# Nanobody variants against a Gallibacterium nucleotidyltransferase domain

The nanobody covered a patch of helices and adjoining loops, where exposed hydrophobic side chains lay beside acidic ones. The target was a polymerase beta nucleotidyltransferase domain-containing protein from Gallibacterium. Every structure and outcome here reflects a computed view of the interface, with nothing measured at the bench.

Target sequence: MCKLDIQPQHFEIVKQILRTYLPDYEVRAFGSRVKQTATTFSDLDLAVMSEKALSLRQLCEVEQAFSDSDLPWKVDVVDWATTTPAFQAIIMQKSIVIQQKPA

Starting nanobody (VHH, 124 residues): EVQLVESGGGVVQPGRSLRLSCAASGFILIFIRMHWVRQAPGKGLEWIGNIDFFRDTDYNPSLKSLVTISRDDSTNTLYLQMNSLRAEDTAIYYCARTKKYFIGGGVTFTLAYWGKGTLVTVSS

Structure prediction before any mutation:
Amino acid sequence: MCKLDIQPQHFEIVKQILRTYLPDYEVRAFGSRVKQTATTFSDLDLAVMSEKALSLRQLCEVEQAFSDSDLPWKVDVVDWATTTPAFQAIIMQKSIVIQQKPA
Amino acid sequence: EVQLVESGGGVVQPGRSLRLSCAASGFILIFIRMHWVRQAPGKGLEWIGNIDFFRDTDYNPSLKSLVTISRDDSTNTLYLQMNSLRAEDTAIYYCARTKKYFIGGGVTFTLAYWGKGTLVTVSS
Repeated sequence: MCKLDIQPQHFEIVKQILRTYLPDYEVRAFGSRVKQTATTFSDLDLAVMSEKALSLRQLCEVEQAFSDSDLPWKVDVVDWATTTPAFQAIIMQKSIVIQQKPA
Repeated sequence: EVQLVESGGGVVQPGRSLRLSCAASGFILIFIRMHWVRQAPGKGLEWIGNIDFFRDTDYNPSLKSLVTISRDDSTNTLYLQMNSLRAEDTAIYYCARTKKYFIGGGVTFTLAYWGKGTLVTVSS
């Protein structure tokens, strides 16, 4: 079973920030916290599964919210629509959905 | 722009209660650990307590029985309830939020972004 290597209390903060700032997007976690290779201060890597590039304002606001929060590590937000096909393939190899796109 | 505006201060008799407000703008306060701090005339800063995302509070042990911190998420407002006020509670009361820094091997939280404060004077 694939699971996210973060404390449950931190996961609640992450989910609420995403619901507040990126409510219309599927969001996937990837990287070391999904691959079980994370250390205590490893980043949390998130991919926003956008069809078109996020606005600069939207991306800045969510990144600022994560930076301002009580989370003890950085949250890197990747805008899927602006990534290369090679990086997209890496993300899809091992990622988990942490927020569903709304119906 | 981040802004914190304290209100509710004034002159109050000993033994009475008072509720202070801190209106936050430019950020959503529930995501950030929020603090109350006070400074009596001629003294250093004294931490009162904080509240986190889960509404869990932590208080200065010397004030714990006299204060309660709460918030209203719908109005983005932080509160400090003070009971059984004494002359020694005369101070300027500030709300503050943390700022987070990532420095090699770890994370550091400092108090940053302070309001202008609200003066509470406890006198007969």

Numbering is sequential along each chain and follows no antibody scheme. All swaps were in the binder.

At the start, binder Ile28 and Phe31 in CDR1, with Phe53 and Phe54 in CDR2, lay along the target's helical stretch from Gln9 to Tyr21. Binder Arg33 and Arg97 formed salt bridges with target Asp70 and Asp68, respectively. In CDR3, Lys100 hydrogen-bonded to the target backbone, while Phe102, Val107 and Phe109 covered the target loop from Asp70 to Lys74.

(1) The swaps p.Phe31Leu+p.Phe53Tyr+p.Lys100Arg probably impaired binding severely, as modelled against the starting design. No reliable placement on the target emerged. Both phenylalanines had rested on the helix, and binder Lys100 had donated hydrogen bonds to the backbone of target Phe66, Ser69 and Leu71. Arginine's broad, flat end may not fit a site suited to lysine's compact ammonium group, although any of the swaps could have been responsible.

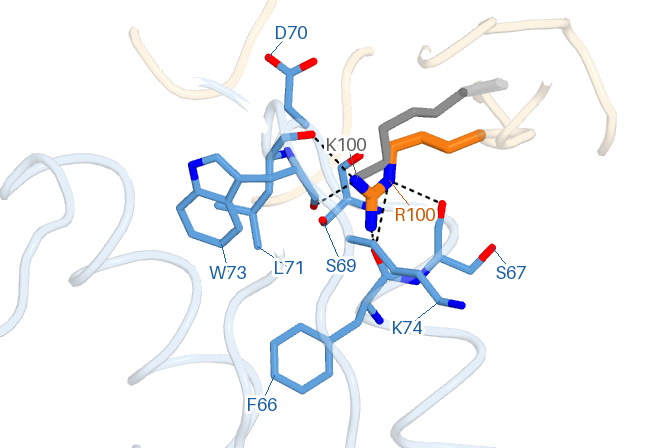
The p.Lys100Arg swap beside target Phe66, Ser69 and Leu71, with the old side chain gray, the new one orange and target residues blue. Here and below, any dashes link polar atoms that lie close in one sampled model; the text counts only contacts that most of the models share.

(2) The p.Ile28Pro+p.Phe31Ala+p.Val107Thr variant fell far short of the running best in predicted binding. Its position on the target was uncertain. Binder Ile28 had contacted target Tyr21, Phe31 had covered target Gln16, Ile17 and Thr20, and Val107 had met target Pro72. All three swaps reduced hydrophobic surface, and proline may also have distorted CDR1.

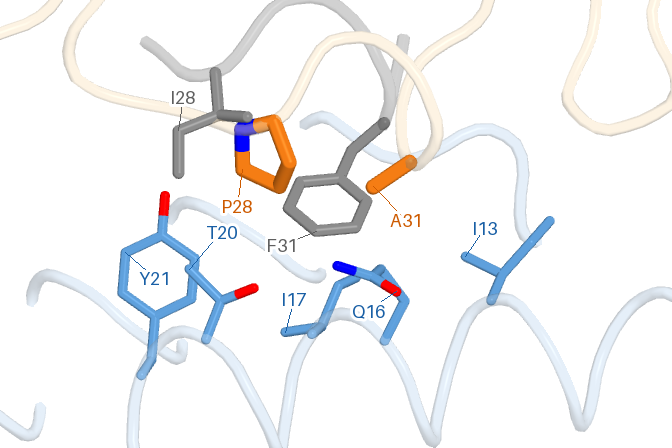
Binder p.Phe31Ala and p.Ile28Pro near target Gln16, Ile17, Thr20 and Tyr21.

(3) Relative to the running best, p.Asp52Asn+p.Thr98Asn+p.Gly106Arg made a better predicted binder, and all three swaps were kept. In CDR3, Arg106 lay against target Phe41, which glycine had only grazed. Binder positions 52 and 98 stayed at the edge of target Asp70. Binder Ile32 gained target Ser69, while Phe31 lost target Thr20 and Arg33 lost its salt bridge. Covering the aromatic ring, or removing a negative charge near an aspartate, may have helped.

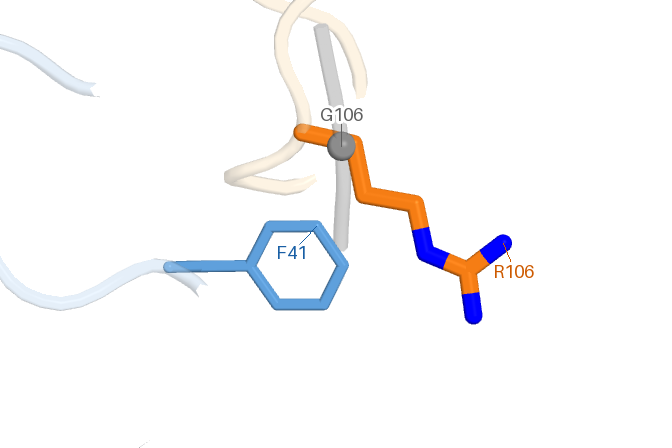
Binder p.Gly106Arg beside target Phe41.

(4) With p.Ile28Val+p.Phe31Trp, predicted binding was essentially unaffected, and the running best stood. Binder Trp31 kept the contacts with target Gln16, Ile17 and Asp70 and also reached target Thr20, Tyr21, Ala65 and Ser69. The shorter Val28 largely withdrew from target Tyr21. The swaps may have offset each other, or the larger ring's extra contacts may have been worth little.

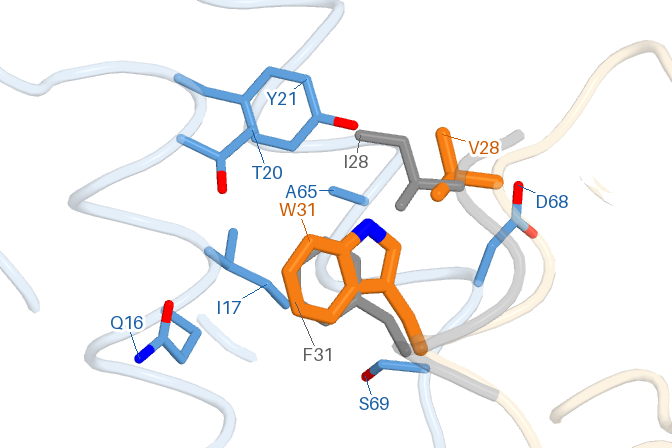
Binder p.Phe31Trp and p.Ile28Val among target Ile17, Thr20, Tyr21 and Ala65.

(5) The swaps p.Arg33Leu+p.Arg97Glu+p.Arg106Ile were predicted to impair binding greatly. No dependable complex formed in the model. Binder Arg33 had made a backbone hydrogen bond with target Asp70, Arg97 had paired with target Asp68, and Arg106 had covered target Phe41. Removing three positive charges and placing glutamate opposite an aspartate probably suited this acidic surface poorly.

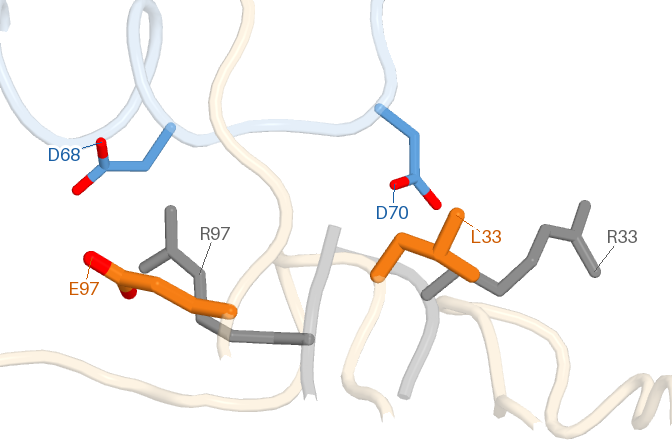
Binder p.Arg33Leu and p.Arg97Glu with target Asp68 and Asp70.

(6) In predicted binding, the p.Phe54Leu+p.Asn98Tyr+p.Gly105Arg variant badly underperformed the running best. It found no convincing orientation. Binder Phe54 had rested on target Gln9 and Glu12, whereas Asn98 and Gly105 had hardly reached the target. Losing the flat ring or crowding CDR3 with two large side chains could each explain this.

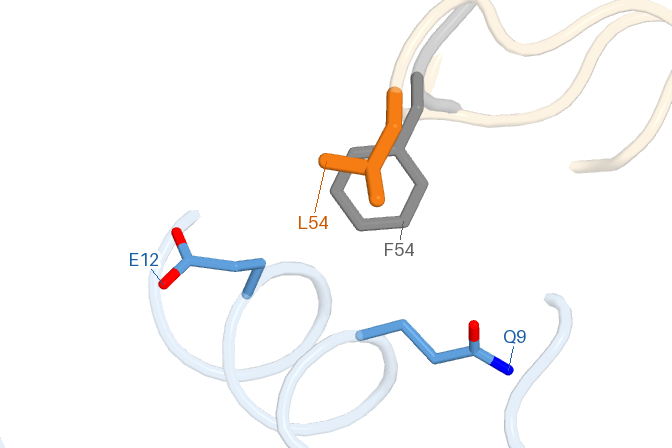
Binder p.Phe54Leu near target Gln9 and Glu12.

(7) Compared with the running best, p.Phe31Asn+p.Ile32Asp+p.Val107Ile made a far poorer predicted binder. Its contacts could not be assigned reliably. Binder Ile32 had lain against target Asp68 and Ser69, so aspartate there plausibly introduced repulsion. Asn31 also offered less surface than phenylalanine to target Ile17, while the swap beside target Pro72 was chemically mild.

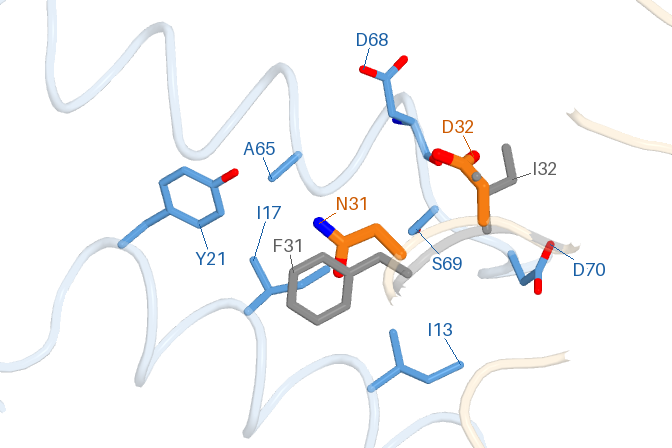
Binder p.Phe31Asn and p.Ile32Asp, overlaid on the earlier design's pose, near target Ile17, Asp68 and Ser69.

(8) With p.Asn98Met+p.Gly105Ser+p.Phe109Thr, modelled binding was sharply diminished. No clear binding mode remained. Of these CDR3 residues, only Phe109 had made substantial contact, against target Asp70. Threonine's inability to replace that ring was a plausible cause, though it was not tested alone.

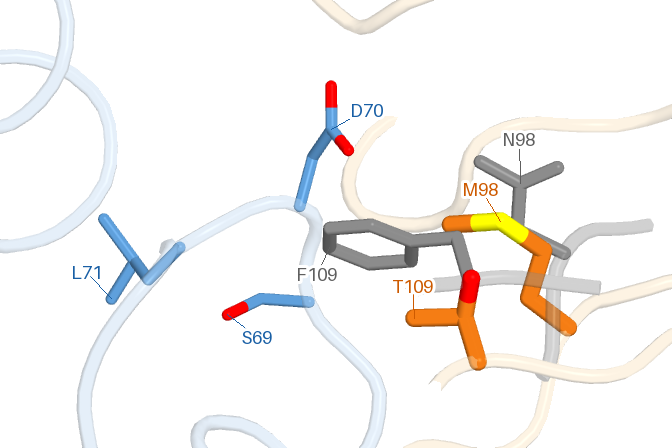
Binder p.Phe109Thr and p.Asn98Met beside target Ser69, Asp70 and Leu71.

(9) The swaps p.Leu29Ile+p.Val107Pro probably improved binding, according to the prediction, and both entered the running best. Binder Pro107 kept valine's contact with target Pro72 and added target Phe41, although Lys100 lost its hydrogen bond to target Ser69. Proline packs well against aromatic rings and may have stiffened CDR3. Binder position 29 made no consistent contact before or after, but an indirect contribution remained possible.

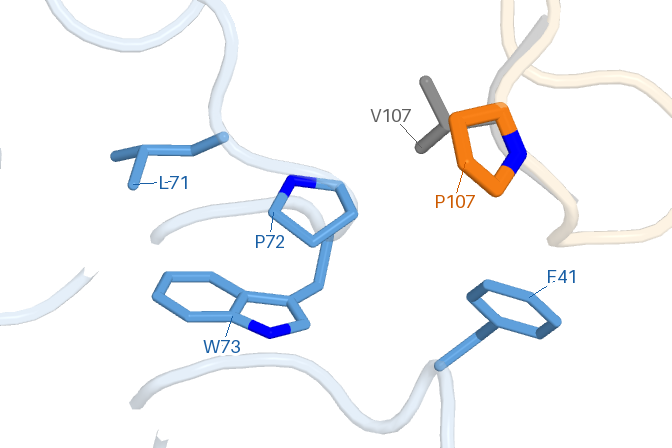
Binder p.Val107Pro with target Phe41 and Pro72.

(10) The p.Asn98Gly+p.Phe102Trp variant underperformed the running best in computed binding. Binder Trp102 covered target Pro72, Trp73 and Lys74, just as phenylalanine had, and Gly98 lost a marginal contact with target Asp70. CDR1 touched more of the helix but gave up the backbone hydrogen bonds from Phe31 and Arg33 to target Asp70. The larger ring or more flexible backbone may have shifted how the binder sat.

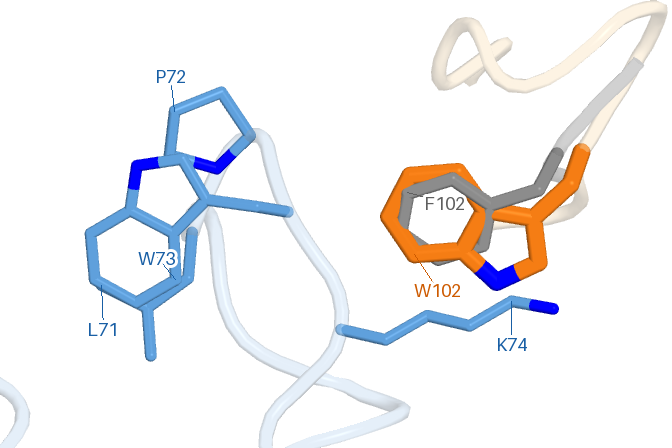
Binder p.Phe102Trp against target Pro72, Trp73 and Lys74.

(11) Relative to the running best, p.Ile28Val+p.Phe53Gln+p.Gly105Thr gave a much poorer predicted binder. It could not be placed with confidence. Binder Phe53 had spanned target Glu12, Ile13 and Gln16, and polar glutamine would probably shield that isoleucine less well. Val28 had been tolerated in variant 4, which pointed toward the swaps at 53 or 105.

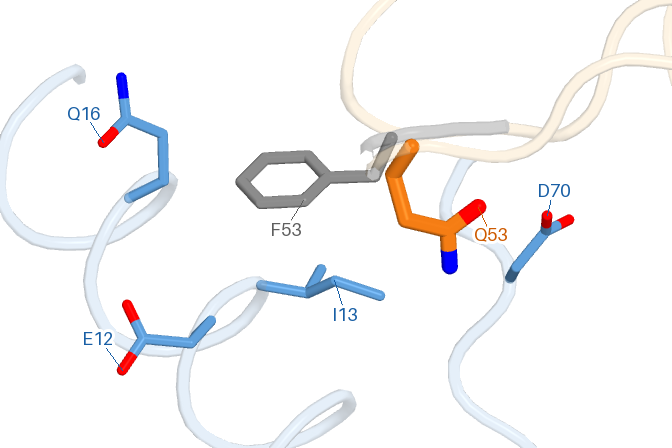
Binder p.Phe53Gln near target Glu12, Ile13 and Gln16.

(12) With p.Ile32Leu+p.Gly105Tyr+p.Phe109Val, expected binding was greatly diminished. Binder Ile32 had touched target Asp68, Ser69 and Asp70, but leucine reached only the first. Target Asp70 also lost its packing with binder position 109 and its backbone hydrogen bond with binder Arg33. Tyr105 merely brushed target Phe41, which binder Arg106 no longer covered. Thinner packing around both loop sites was the likely explanation.

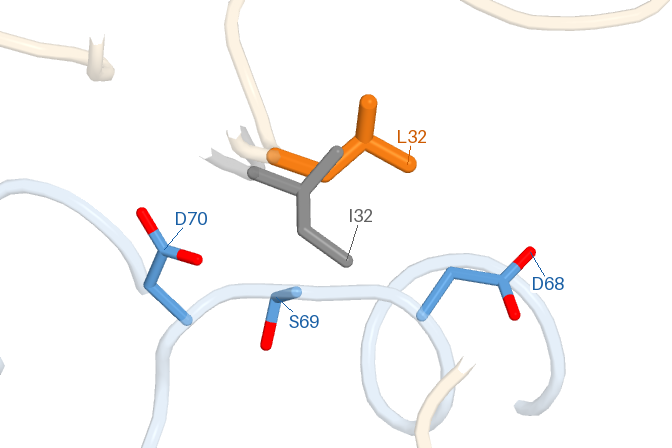
Binder p.Ile32Leu beside target Asp68, Ser69 and Asp70.

(13) The swaps p.Ile28Leu+p.Phe31Gln+p.Thr110Val were predicted to improve binding, and all were carried forward. Binder Gln31 still lay against target Gln16 and Ile17, but traded contacts with target Ser69 and Asp70 for hydrogen bonds to target Gln16 and Tyr21. Its amide plausibly suited this partly polar face. Binder Arg33 exchanged its backbone hydrogen bond for a salt bridge with target Asp70, Phe54 gained target Ile13, and Ile32 lost target Ser69. Leu28 only skimmed the helix and Val110 made no stable contact, yet neither could be excluded as a contributor.

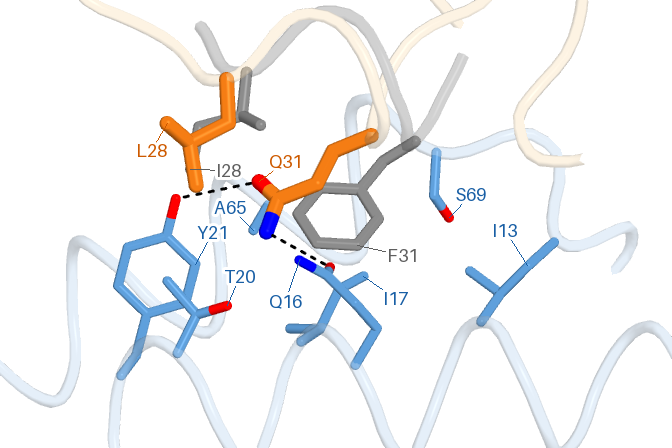
Binder p.Phe31Gln and p.Ile28Leu among target Gln16, Ile17, Thr20 and Tyr21.

(14) The p.Ile32Val+p.Arg106Leu variant roughly paralleled the running best in predicted binding and was not adopted. Binder Val32 had only a faint contact with target Asp68, while Leu106 covered target Phe41 as arginine had. This suggested that position 106 supplied mainly packing surface, with little need for charge.

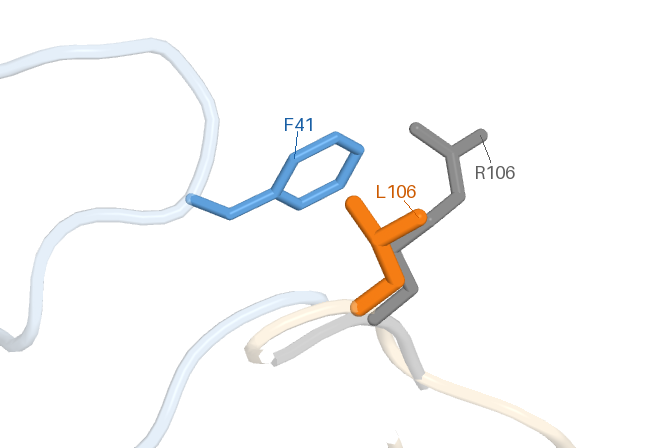
Binder p.Arg106Leu beside target Phe41.

(15) Against the running best, p.Arg33Ser+p.Phe53Gln+p.Arg106Lys made a far weaker predicted binder. No trustworthy arrangement emerged. Serine could not reproduce binder Arg33's salt bridge with target Asp70, and glutamine again removed the ring over target Ile13. These seemed likelier causes than the conservative swap beside target Phe41.

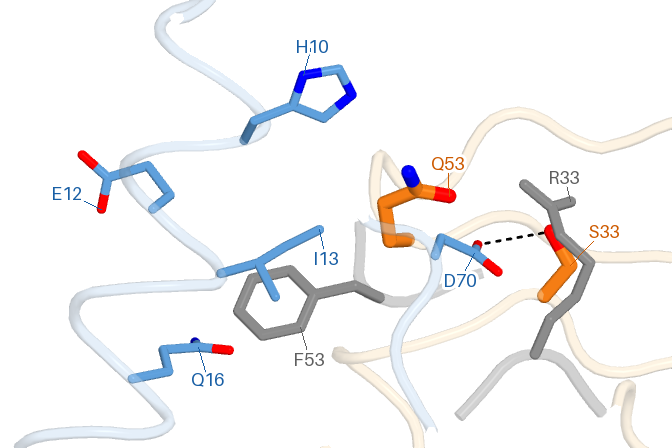
Binder p.Phe53Gln and p.Arg33Ser with target Glu12, Ile13, Gln16 and Asp70.

(16) With p.Arg33Asp+p.Phe102Tyr, computed binding dropped steeply. The complex was left poorly defined. Aspartate at binder position 33 probably turned attraction to target Asp70 into repulsion. Tyrosine added a hydroxyl to the ring that had covered target Pro72, Trp73 and Lys74, but its effect could not be separated from the charge reversal.

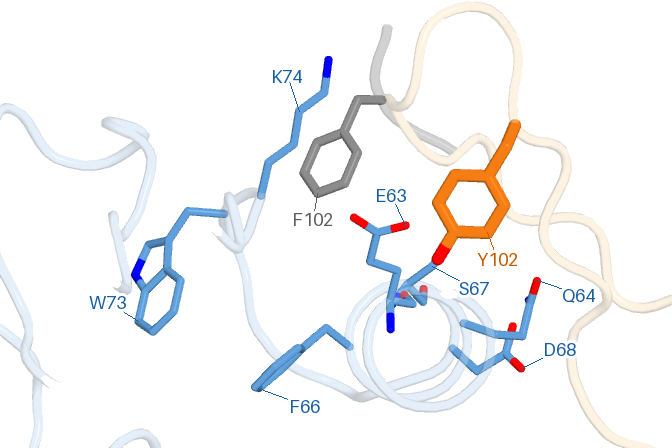
Binder p.Phe102Tyr, overlaid on the earlier design's pose, near target Phe66, Trp73 and Lys74.

(17) The swaps p.Ile30Lys+p.Gln31Phe+p.Arg106Gly probably impaired binding, as modelled. Binder Phe31 packed broadly along the helix but lacked glutamine's hydrogen bonds to target Gln16 and Tyr21. Gly106 scarcely reached target Phe41, binder Phe53 lost target Glu12, and position 30 remained peripheral. Undoing two earlier swaps together supported their value without showing which mattered more.

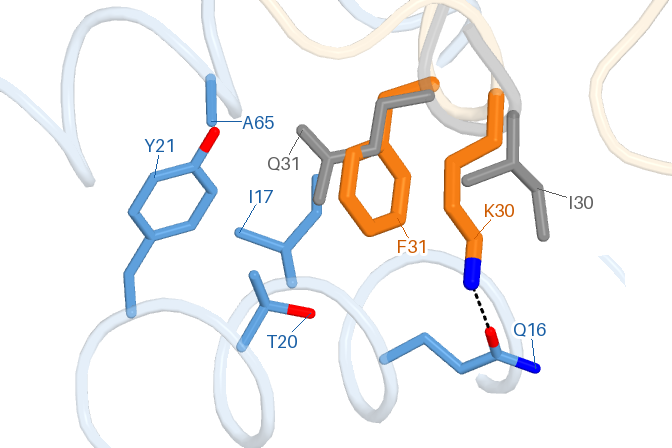
Binder p.Gln31Phe and p.Ile30Lys near target Gln16, Ile17, Thr20 and Tyr21.

(18) The p.Arg33Glu+p.Phe53Asn+p.Phe102Arg variant trailed far behind the running best in predicted binding. It had no well-defined position on the target. The swaps put an acid where binder Arg33 had paired with target Asp70, removed two packing rings, and introduced a positive charge near target Lys74. Each could have been costly.

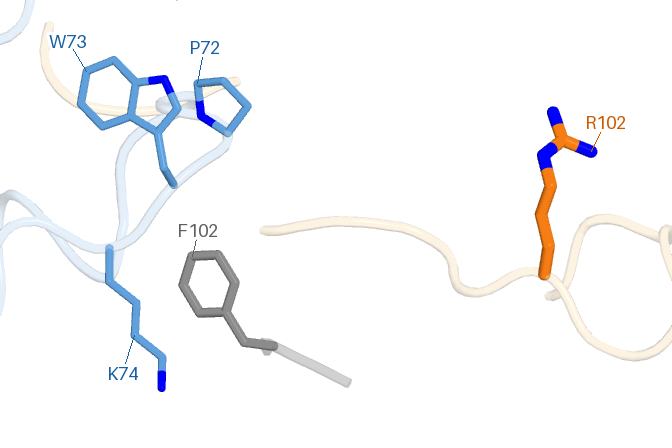
Binder p.Phe102Arg, overlaid on the earlier design's pose, beside target Pro72, Trp73 and Lys74.

The best design overall was variant 13, which combined the swaps from variants 3, 9 and 13. Its predicted binding was far better than that of the starting design, and its interface was modelled with moderate confidence.

Final sequence: EVQLVESGGGVVQPGRSLRLSCAASGFLIIQIRMHWVRQAPGKGLEWIGNINFFRDTDYNPSLKSLVTISRDDSTNTLYLQMNSLRAEDTAIYYCARNKKYFIGGRPTFVLAYWGKGTLVTVSS

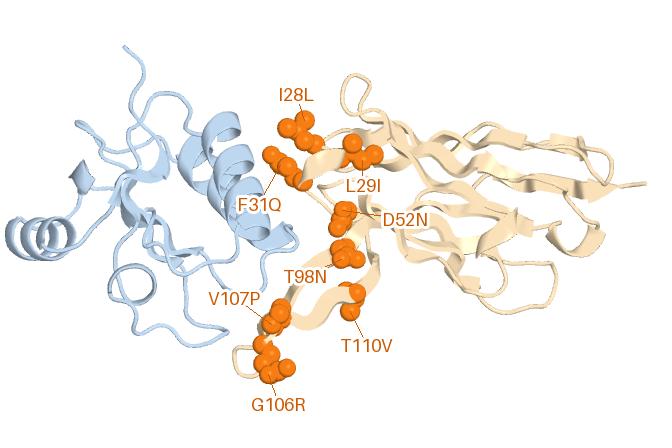
The final complex, with the target pale blue, the binder pale orange and side chains that differ from the start as orange spheres.

The predictions favored a binder with positive charge facing the target's acidic patch: Arg33 against target Asp70, Arg97 against target Asp68, and Lys100 bonded to the neighboring target backbone. Around these they favored hydrophobic packing, with binder Phe53 and Phe54 over target Ile13, Phe102 over target Pro72 to Lys74, Phe109 against target Asp70, and a beta-branched side chain at binder position 32. Glutamine at binder position 31 appeared to suit target Gln16 and Tyr21, while target Phe41 was well covered by binder Pro107 together with arginine or leucine at 106.

The predictions disfavored variants that put acids at binder positions 32, 33 or 97, or replaced Arg33, Lys100 or the phenylalanines at 53, 54, 102 and 109. Every variant that replaced binder Gly105 also fared poorly. Because swaps always came in groups, each of these single-position preferences remained an inference.